# A nanobody against HmuV, mutant by mutant

The target is the hemin import ATP-binding protein HmuV from Sodalis glossinidius: MSDALLHADNLHYRAGGRTLIEGVSLTLAPGEMVALIGPNGAGKSTLLRLLSGYLDPIQGQCRLQGRELAVWTAAQLARRRAVMAQQGSVAFSFRVSEVVAMARAPWSGTPATTVLAEVMTLTGCEMLASREFRRLSGGEQQRVRLAMALAQLWQQDGPEGWLFLDEPTSALDLYHQQALLRLLYQLTRAGKLAVCCILHDVNLAALWADRILLLQQGRLAASGTPAEVLTEVQLRACYQADLRVQTQQEDGVPQIYLRR

The starting nanobody is: QVQLQESGGGLVQPGGSLRLSCAASGGTFNTVAMSWVRQAPGEGREWVSSIESETGDTFYADSVKGRFTIARDNVKNTLYLLMDSLKSDDTAVYYCAKWYDNEEGELEVHWGQGTQVTVSS

Predicted structure:
């Protein structure tokens, strides 16, 4: 059980003389879709970078499959987790199909044609395949970057490991936001992929996350199901916004409404 | 800035040998691996070989196993591809690639400008 997890224990992080993360403990298991929410400046991107192994904590440790992230090489991490950053870019002028195929070039070469086709279909990139990546819209580029991340983690039966996404819905309209989150949710149901997704929209987190992590001033203010975390008391305290929370009768999903 | 410069390409007869070099200069990154990738006329890019930066583990495409050898000189910061028993099918522009985690943790690549290898019969 514990060897199958990403486990953060008492993480602390400082930069520029300021504490950005303070005493954070959590787990991420394959098969979970987890949303990380909180006000701007709460430390969400910093925490994601600690969990993915980009940053080293000053206190505590993060273990992946029973081993501290600090002892993993960059190559070993790249085989077990992928990151889709908020402002990441692919700075070359290849066709989309070539960009996606290259996600595995560091180690095992080009994925089999069927794997590439499946990844492209899942992410809605099949009609983009012959287009140049840098001529795509921001939303189209994000779908291709997701295809790359999935191809990076792709095993015999689909993606396996840990996928970290920093605000992947920010450039998308409602249709594409829904399609993305449905896809990520579906991919976790096979039990082999963990998703940790920073979401700006709390209602999106409520709809698709199995668990929500509410971060405030570098600390976990709450952790649990959407119903447990998304309460008026908690959200007013963390966001300092005039809001209401209503729970849908049929599925128990809380929804947040700002007041005029 | 990081620059990758390939050299060592040229015209060779079938069965011949070449050694490609890729010199890296510029900044330092969290390097995952370095690779050789080739592009034949009118075709897409084909991965040829990779070497992991820390372990030195090597990987080869089936089309080149037993004929090509990838090696790295960490002191000179130079990647090599030793190509033996060359075939006309090996005619391509050969690119050096350096794979790294960028400052956001996302996998990215720097490409060289390429060197032409022509195996003529």
């Amino acid at each position: 059980m514990s060897d199958a997890l990403l486990h953060a224990d008492n993480l602390h992080y400082r930069a520029g003389g300021r504490t950005l993360i303070e005493g954070v403990s959590l787990t991420l298991a394959p098969g979970e879709m987890v949303a990380l929410i909180g006000p701007n400046g709460a430390g969400k991107s910093t925490l994601l970078r600690l969990l993915s192994g980009y940053l080293d904590p000053i206190q505590g440790q993060c273990r992946l499959q029973g081993r501290e992230l600090a002892v993993w090489t960059a190559a070993q991490l790249a085989r077990r987790r992928a990151v889709m950053a908020q402002q990441g870019s692919v700075a070359f002028s290849f066709r989309v199909s070539e960009v996606v195929a290259m996600a595995r070039a560091p180690w095992s070469g080009t994925p089999a044609t069927t794997v590439l086709a499946e990844v492209m279909t899942l992410t809605g990139c099949e009609m983009l395949a012959s287009r140049e990546f840098r001529r795509l819209s921001g939303g189209e580029q994000q779908r291709v970057r997701l295809a790359m991340a999935l191809a990076q983690l792709w095993q015999q039966d689909g993606p396996e490991g840990w996928l970290f996404l920093d605000e992947p819905t920010s450039a998308l309209d409602l249709y594409h936001q829904q399609a993305l989150l449905r896809l990520l949710y579906q991919l976790t149901r096979a039990g082999k992929l963990a998703v940790c997704c920073i979401l700006h929209d709390v209602n999106l987190a409520a709809l698709w996350a199995d668990r929500i992590l509410l971060l405030q001033q570098g600390r976990l203010a709450a952790s649990g199901t959407p119903a447990e975390v998304l309460t008026e008391v908690q959200l007013r305290a963390c966001y300092q916004a005039d809001l209401r929370v209503q729970t849908q009768q049929e599925d128990g999903v809380p929804q947040i409404y700002l007041r005029r | 800035q990081v620059q990758l410069q390939e050299s060592g390409g040229g015209l060779v007869q079938p069965g011949g040998s070449l050694r490609l070099s890729c010199a890296a200069s510029g900044g330092t990154f969290n390097t995952v691996a370095m690779s050789w990738v080739r592009q034949a006329p009118g075709e897409g890019r084909e991965w040829v070989s990779s070497i992991e930066s820390e372990t030195g583990d090597t990987f080869y495409a089936d089309s080149v196993k037993g004929r090509f050898t990838i090696a790295r000189d960490n002191v000179k910061n130079t990647l090599y591809l030793l190509m033996d028993s060359l075939k006309s099918d090996d005619t391509a522009v050969y690119y050096c690639a350096k794979w790294y985690d960028n400052e956001e943790g996302e996998l990215e690549v720097h490409w060289g400008q390429g060197t032409q290898v022509t195996v003529s019969s």

The site combines helical residues of HmuV, including R49, A75, R79, M102 and R145, with strand residues R81 and V83 and loops bearing Y54, F92, F94 and P106. Numbering runs sequentially along each chain, with no antibody scheme. All structures and binding changes here are computed, not measured. Each mutant is made from the best design so far, the incumbent, and compared with it.

## CDR2 and the hydrophobic face of CDR3

The first mutant combines E54D and W99L. In CDR2, E54 rests on target T73, while W99 in CDR3 covers target M102, A105 and P106. In the prediction it looks like neither a better nor a worse binder than the incumbent, which stays. D54 adds a hydrogen bond to target T73, packing on A75 and a salt bridge to R79. L99 keeps only target A105, and some packing is lost elsewhere. Gains and losses may cancel.

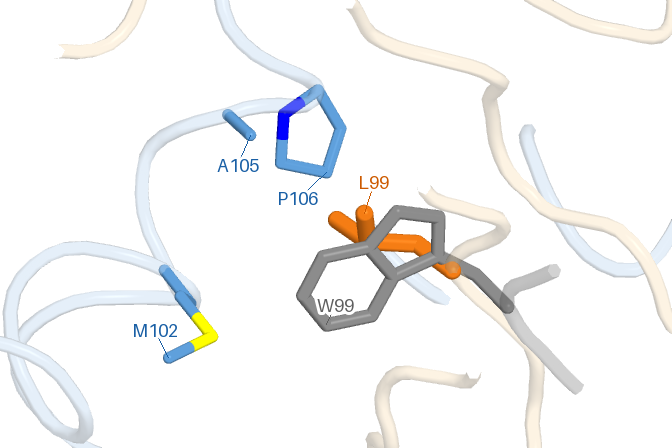
W99L beside target M102, A105 and P106, with the old side chain gray, the new one orange and target residues blue. Dashes in these pictures mark polar contacts in a single prediction; only those that persist from model to model count as bonds in the text.

L107F enlarges a CDR3 leucine that lies against target Q152. Set against the incumbent, its predicted binding is inferior. No reliable pose emerges, so it is only a guess that the rigid ring fits poorly.

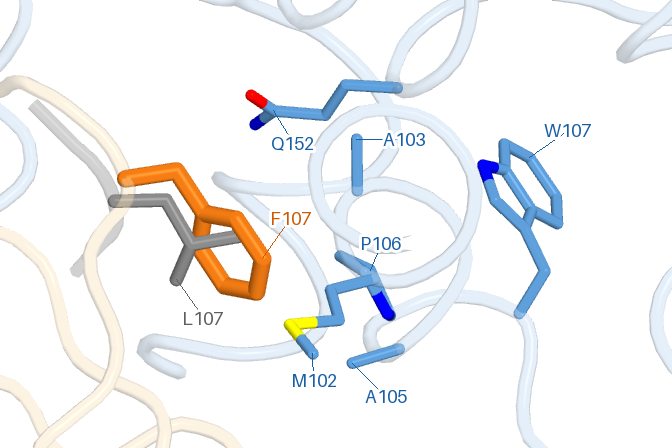
L107F among target M102, P106, W107 and Q152.

S50I replaces a CDR2 serine that hydrogen-bonds to the backbone of target A105 and touches P106. Computationally, it binds less favorably than the incumbent. Its placement is uncertain, but isoleucine cannot make that hydrogen bond and may crowd the target.

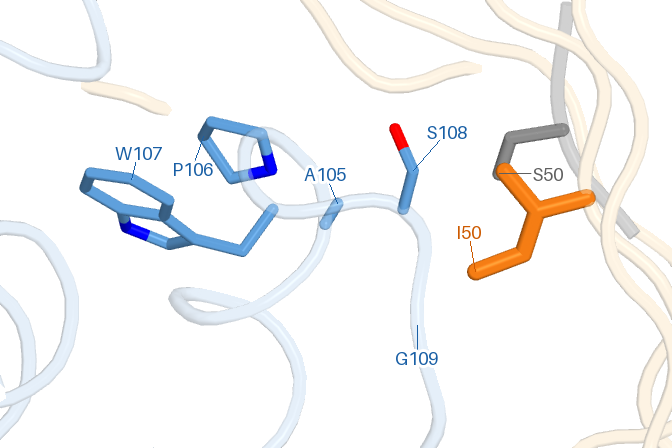
S50I beside the target stretch from A105 to G109.

V109L lengthens a CDR3 side chain that sits on target F92. The modelled mutant looks like a worse binder than the incumbent. There is no dependable structure to inspect, though with both residues hydrophobic, shape may be what matters.

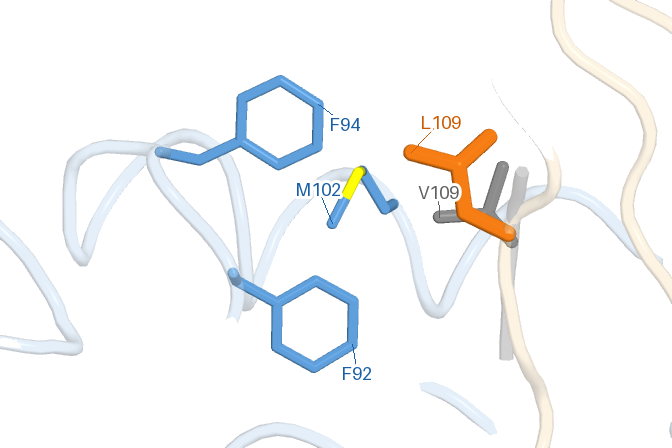
V109L with target F92, F94 and M102.

## The middle of CDR3 and the neighboring loops

G105A adds a methyl group where CDR3 only grazes target Y54, R81 and V83. Its predicted binding is indistinguishable from the incumbent's, and glycine stays. The alanine settles against target Y54 and V83, so there seems to be room, but little reward for filling it.

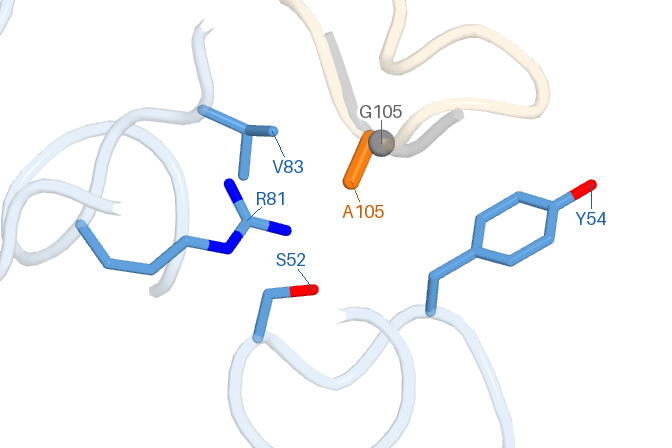
G105A near target Y54, R81 and V83.

N102R puts a long, positive side chain at a CDR3 position that just brushes target Y54. Computationally, it binds unfavorably compared with the incumbent. The pose is unresolved, and repulsion from nearby target R81 is only one possibility.

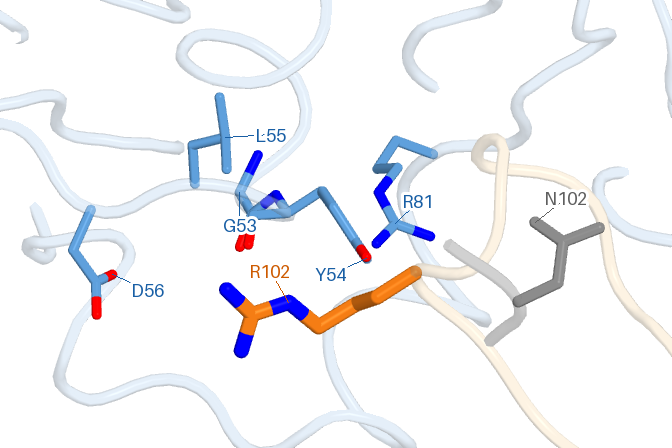
N102R laid onto the earlier design's pose, near target Y54, D56 and R81.

N30R and E104Y come together. N30 in CDR1 scarcely reaches target Y54, while E104 in CDR3 forms a salt bridge with target R49 and touches A85. In the prediction this looks like a far better binder, and it becomes the incumbent. R30 hydrogen-bonds to the backbone of target W72 and lies along T73 and A74. Y104 keeps target A85 but gives up the salt bridge, and the backbone of binder E103 gains a hydrogen bond to target R49. Either the new CDR1 anchor or the adjusted CDR3 could account for the gain.

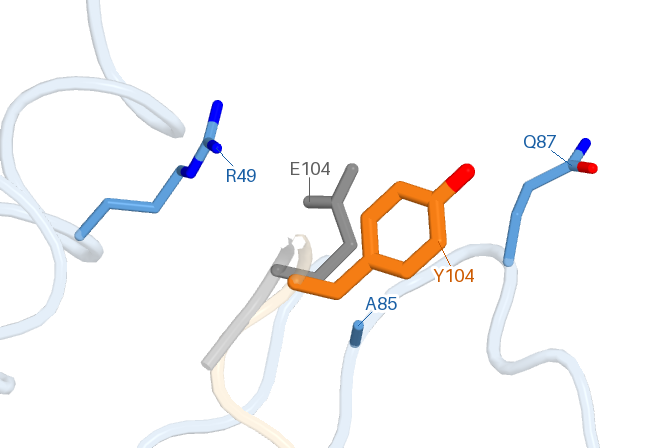
E104Y with target R49, A85 and Q87.

E108Q removes a CDR3 charge at the fringe of target S89 and A91. Against the incumbent, its predicted binding is superior, and it is carried forward. Q108 merely skims target S89, and binder E106 loses its packing on target M84 and its hydrogen bond to the A85 backbone. The contacts do not explain the improvement, although a neutral amide may be cheaper to shield from water.

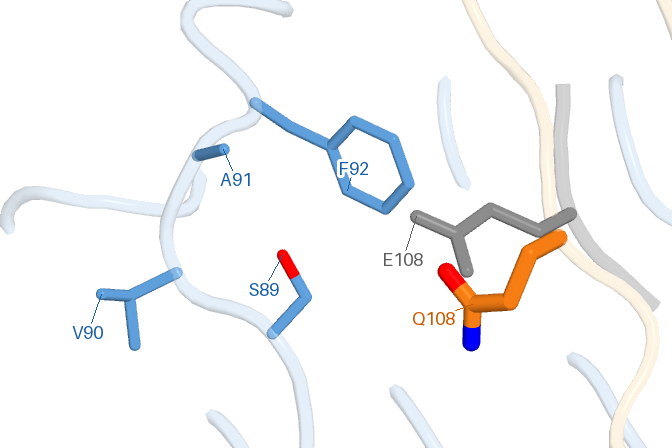
E108Q alongside target S89, V90, A91 and F92.

E54D is now paired with Y104E. Binder E54 touches target T73 and hydrogen-bonds to the A74 backbone, and binder Y104 rests on target A85. Computationally, the pair binds less favorably than the incumbent. D54 hydrogen-bonds to target T73 instead, E104 recovers its salt bridge to target R49, and binder V32 picks up target A78. However, the hydrogen bonds from binder R30 to target W72 and from binder E103 to target R49 disappear. Those losses may outweigh the salt bridge, but neither mutation can be blamed alone.

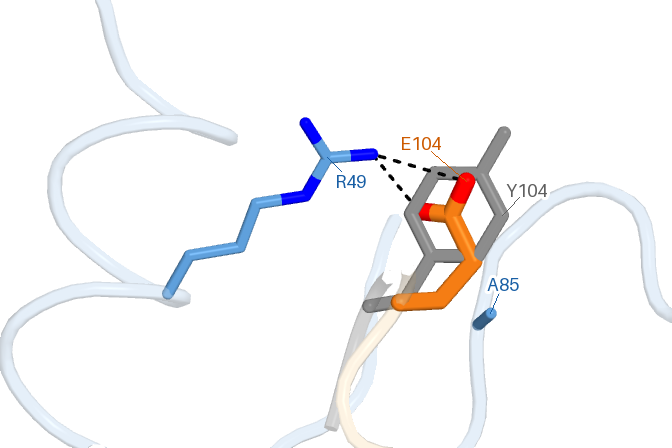
Y104E with target R49 and A85.

## The CDR1 and CDR2 surface

A33L enlarges a CDR1 residue that has no consistent target contact in the incumbent. The modelled mutant looks like a better binder and takes over as incumbent. L33 reaches target A105, probably filling a gap with nonpolar surface that alanine is too short to supply.

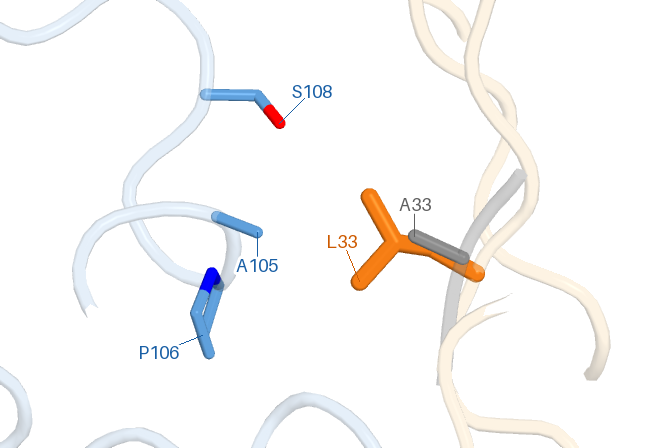
A33L near target A105, P106 and S108.

E52Y replaces a CDR2 glutamate that touches target A75 and forms a salt bridge with R79. Set against the incumbent, its computed binding is inferior. The tyrosine lies against target A75, R79 and S108 and hydrogen-bonds to the backbone of P106 and S108, while binder W47 loses its contact with target S108. The added contacts apparently do not repay the lost charge pair and framework packing.

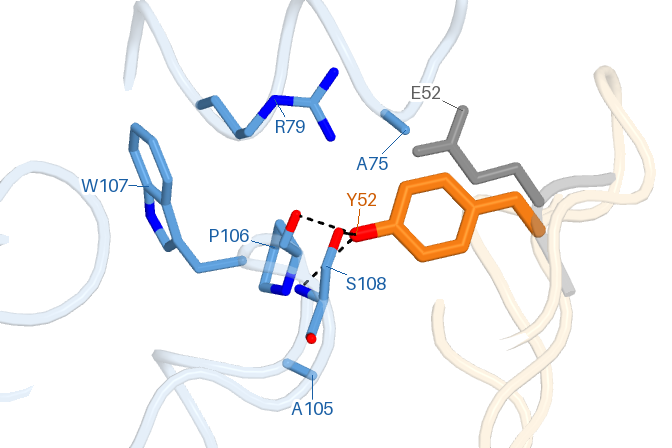
E52Y among target A75, R79, P106 and S108.

## The returning arm of CDR3

Y104T trades the ring resting on target A85 for a small, branched side chain. Computationally, it binds comparably to the incumbent, so tyrosine stays. T104 still touches target A85, which suggests that the ring is dispensable and a smaller neutral residue serves as well.

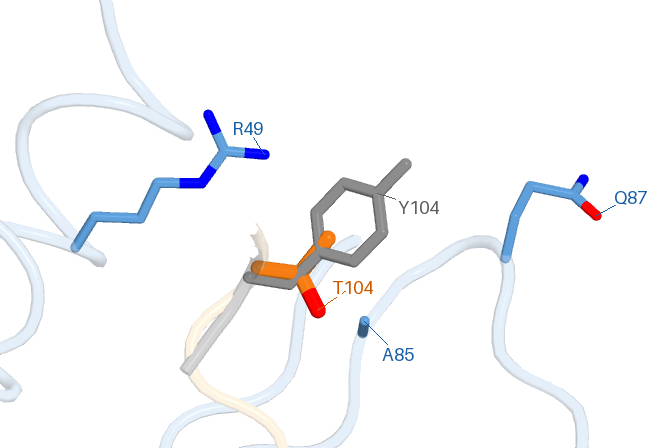
Y104T with target R49, A85 and Q87.

V109K puts a charge where valine meets target F92. In the prediction it looks like a far worse binder than the incumbent. K109 leaves target F92 for M102, and holding an amino group in this hydrophobic patch is probably costly. Taken with V109L, this suggests a need for a side chain both compact and nonpolar.

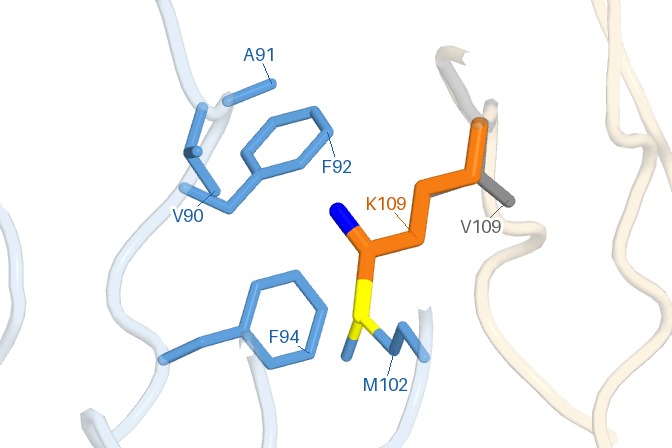
V109K among target F92, F94 and M102.

E106D and L107D alter adjacent residues. E106 lies on target V83 and forms a salt bridge with R145, while binder L107 contacts target P106 and Q152. Against the incumbent, predicted binding is far inferior. D106 now touches target G88, and D107 hardly reaches target S89 and A91. Binder D101 gains packing and a hydrogen bond with target Y54, but binder E103 trades its hydrogen bond to target R49 for packing, and binder Y104 leaves target A85. The loop seems to shift, perhaps because the shorter acid cannot reach its partner, the new charge avoids the leucine's place, or both.

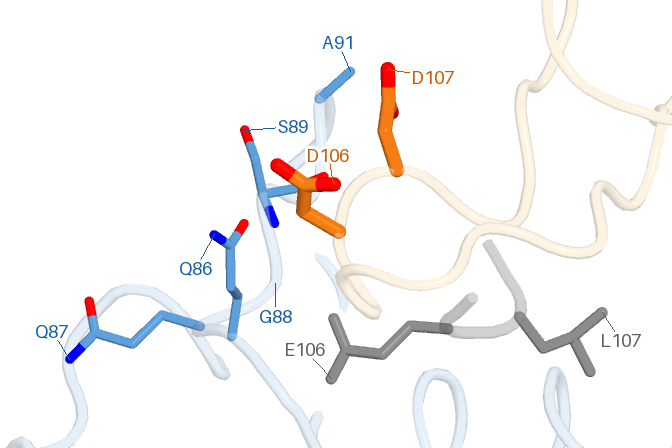
E106D and L107D, with the old binder laid onto the new pose, near target Q87, G88, S89 and A91.

## The whole interface

The best design carries N30R, A33L, E104Y and E108Q. Its modelled interface is well defined, and it is predicted to bind far better than the start.

Its sequence is: QVQLQESGGGLVQPGGSLRLSCAASGGTFRTVLMSWVRQAPGEGREWVSSIESETGDTFYADSVKGRFTIARDNVKNTLYLLMDSLKSDDTAVYYCAKWYDNEYGELQVHWGQGTQVTVSS

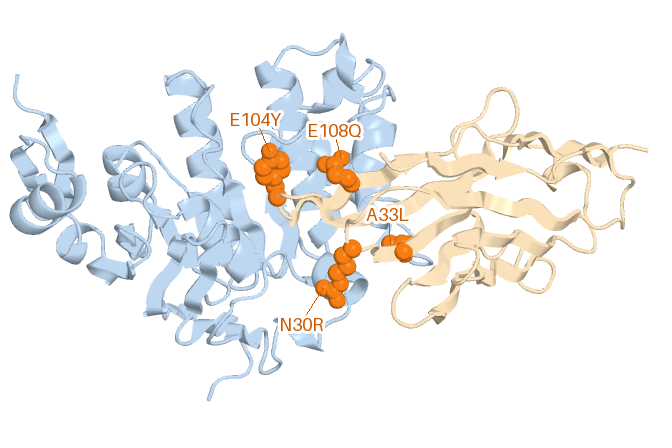
The final complex, with the target pale blue, the binder pale orange and the side chains that differ from the start as orange spheres.

The predictions favor a closely fitted hydrophobic center. Binder V109 and framework W111 meet target F92, binder W99 covers target M102 and A105, binder L33 adds to the A105 contact, and binder L107 meets target P106 and Q152. Leucine is preferred to alanine at 33, but extra bulk at 107 or 109 is disfavored, as is lysine at 109.

Around this center, the favored models pair binder E52, D101 and E106 with target R79, R81 and R145, respectively, though D101 is never varied. They also keep a small hydrogen-bonding residue at binder position 50 and a neutral amide at 108. Arginine at 30 is favored together with a neutral residue at 104, either tyrosine or threonine, although their separate contributions are unknown. The predictions argue against arginine at 102, aspartates at 106 and 107 together, and trading the acid at 52 for tyrosine, even though the ring touches more of the target.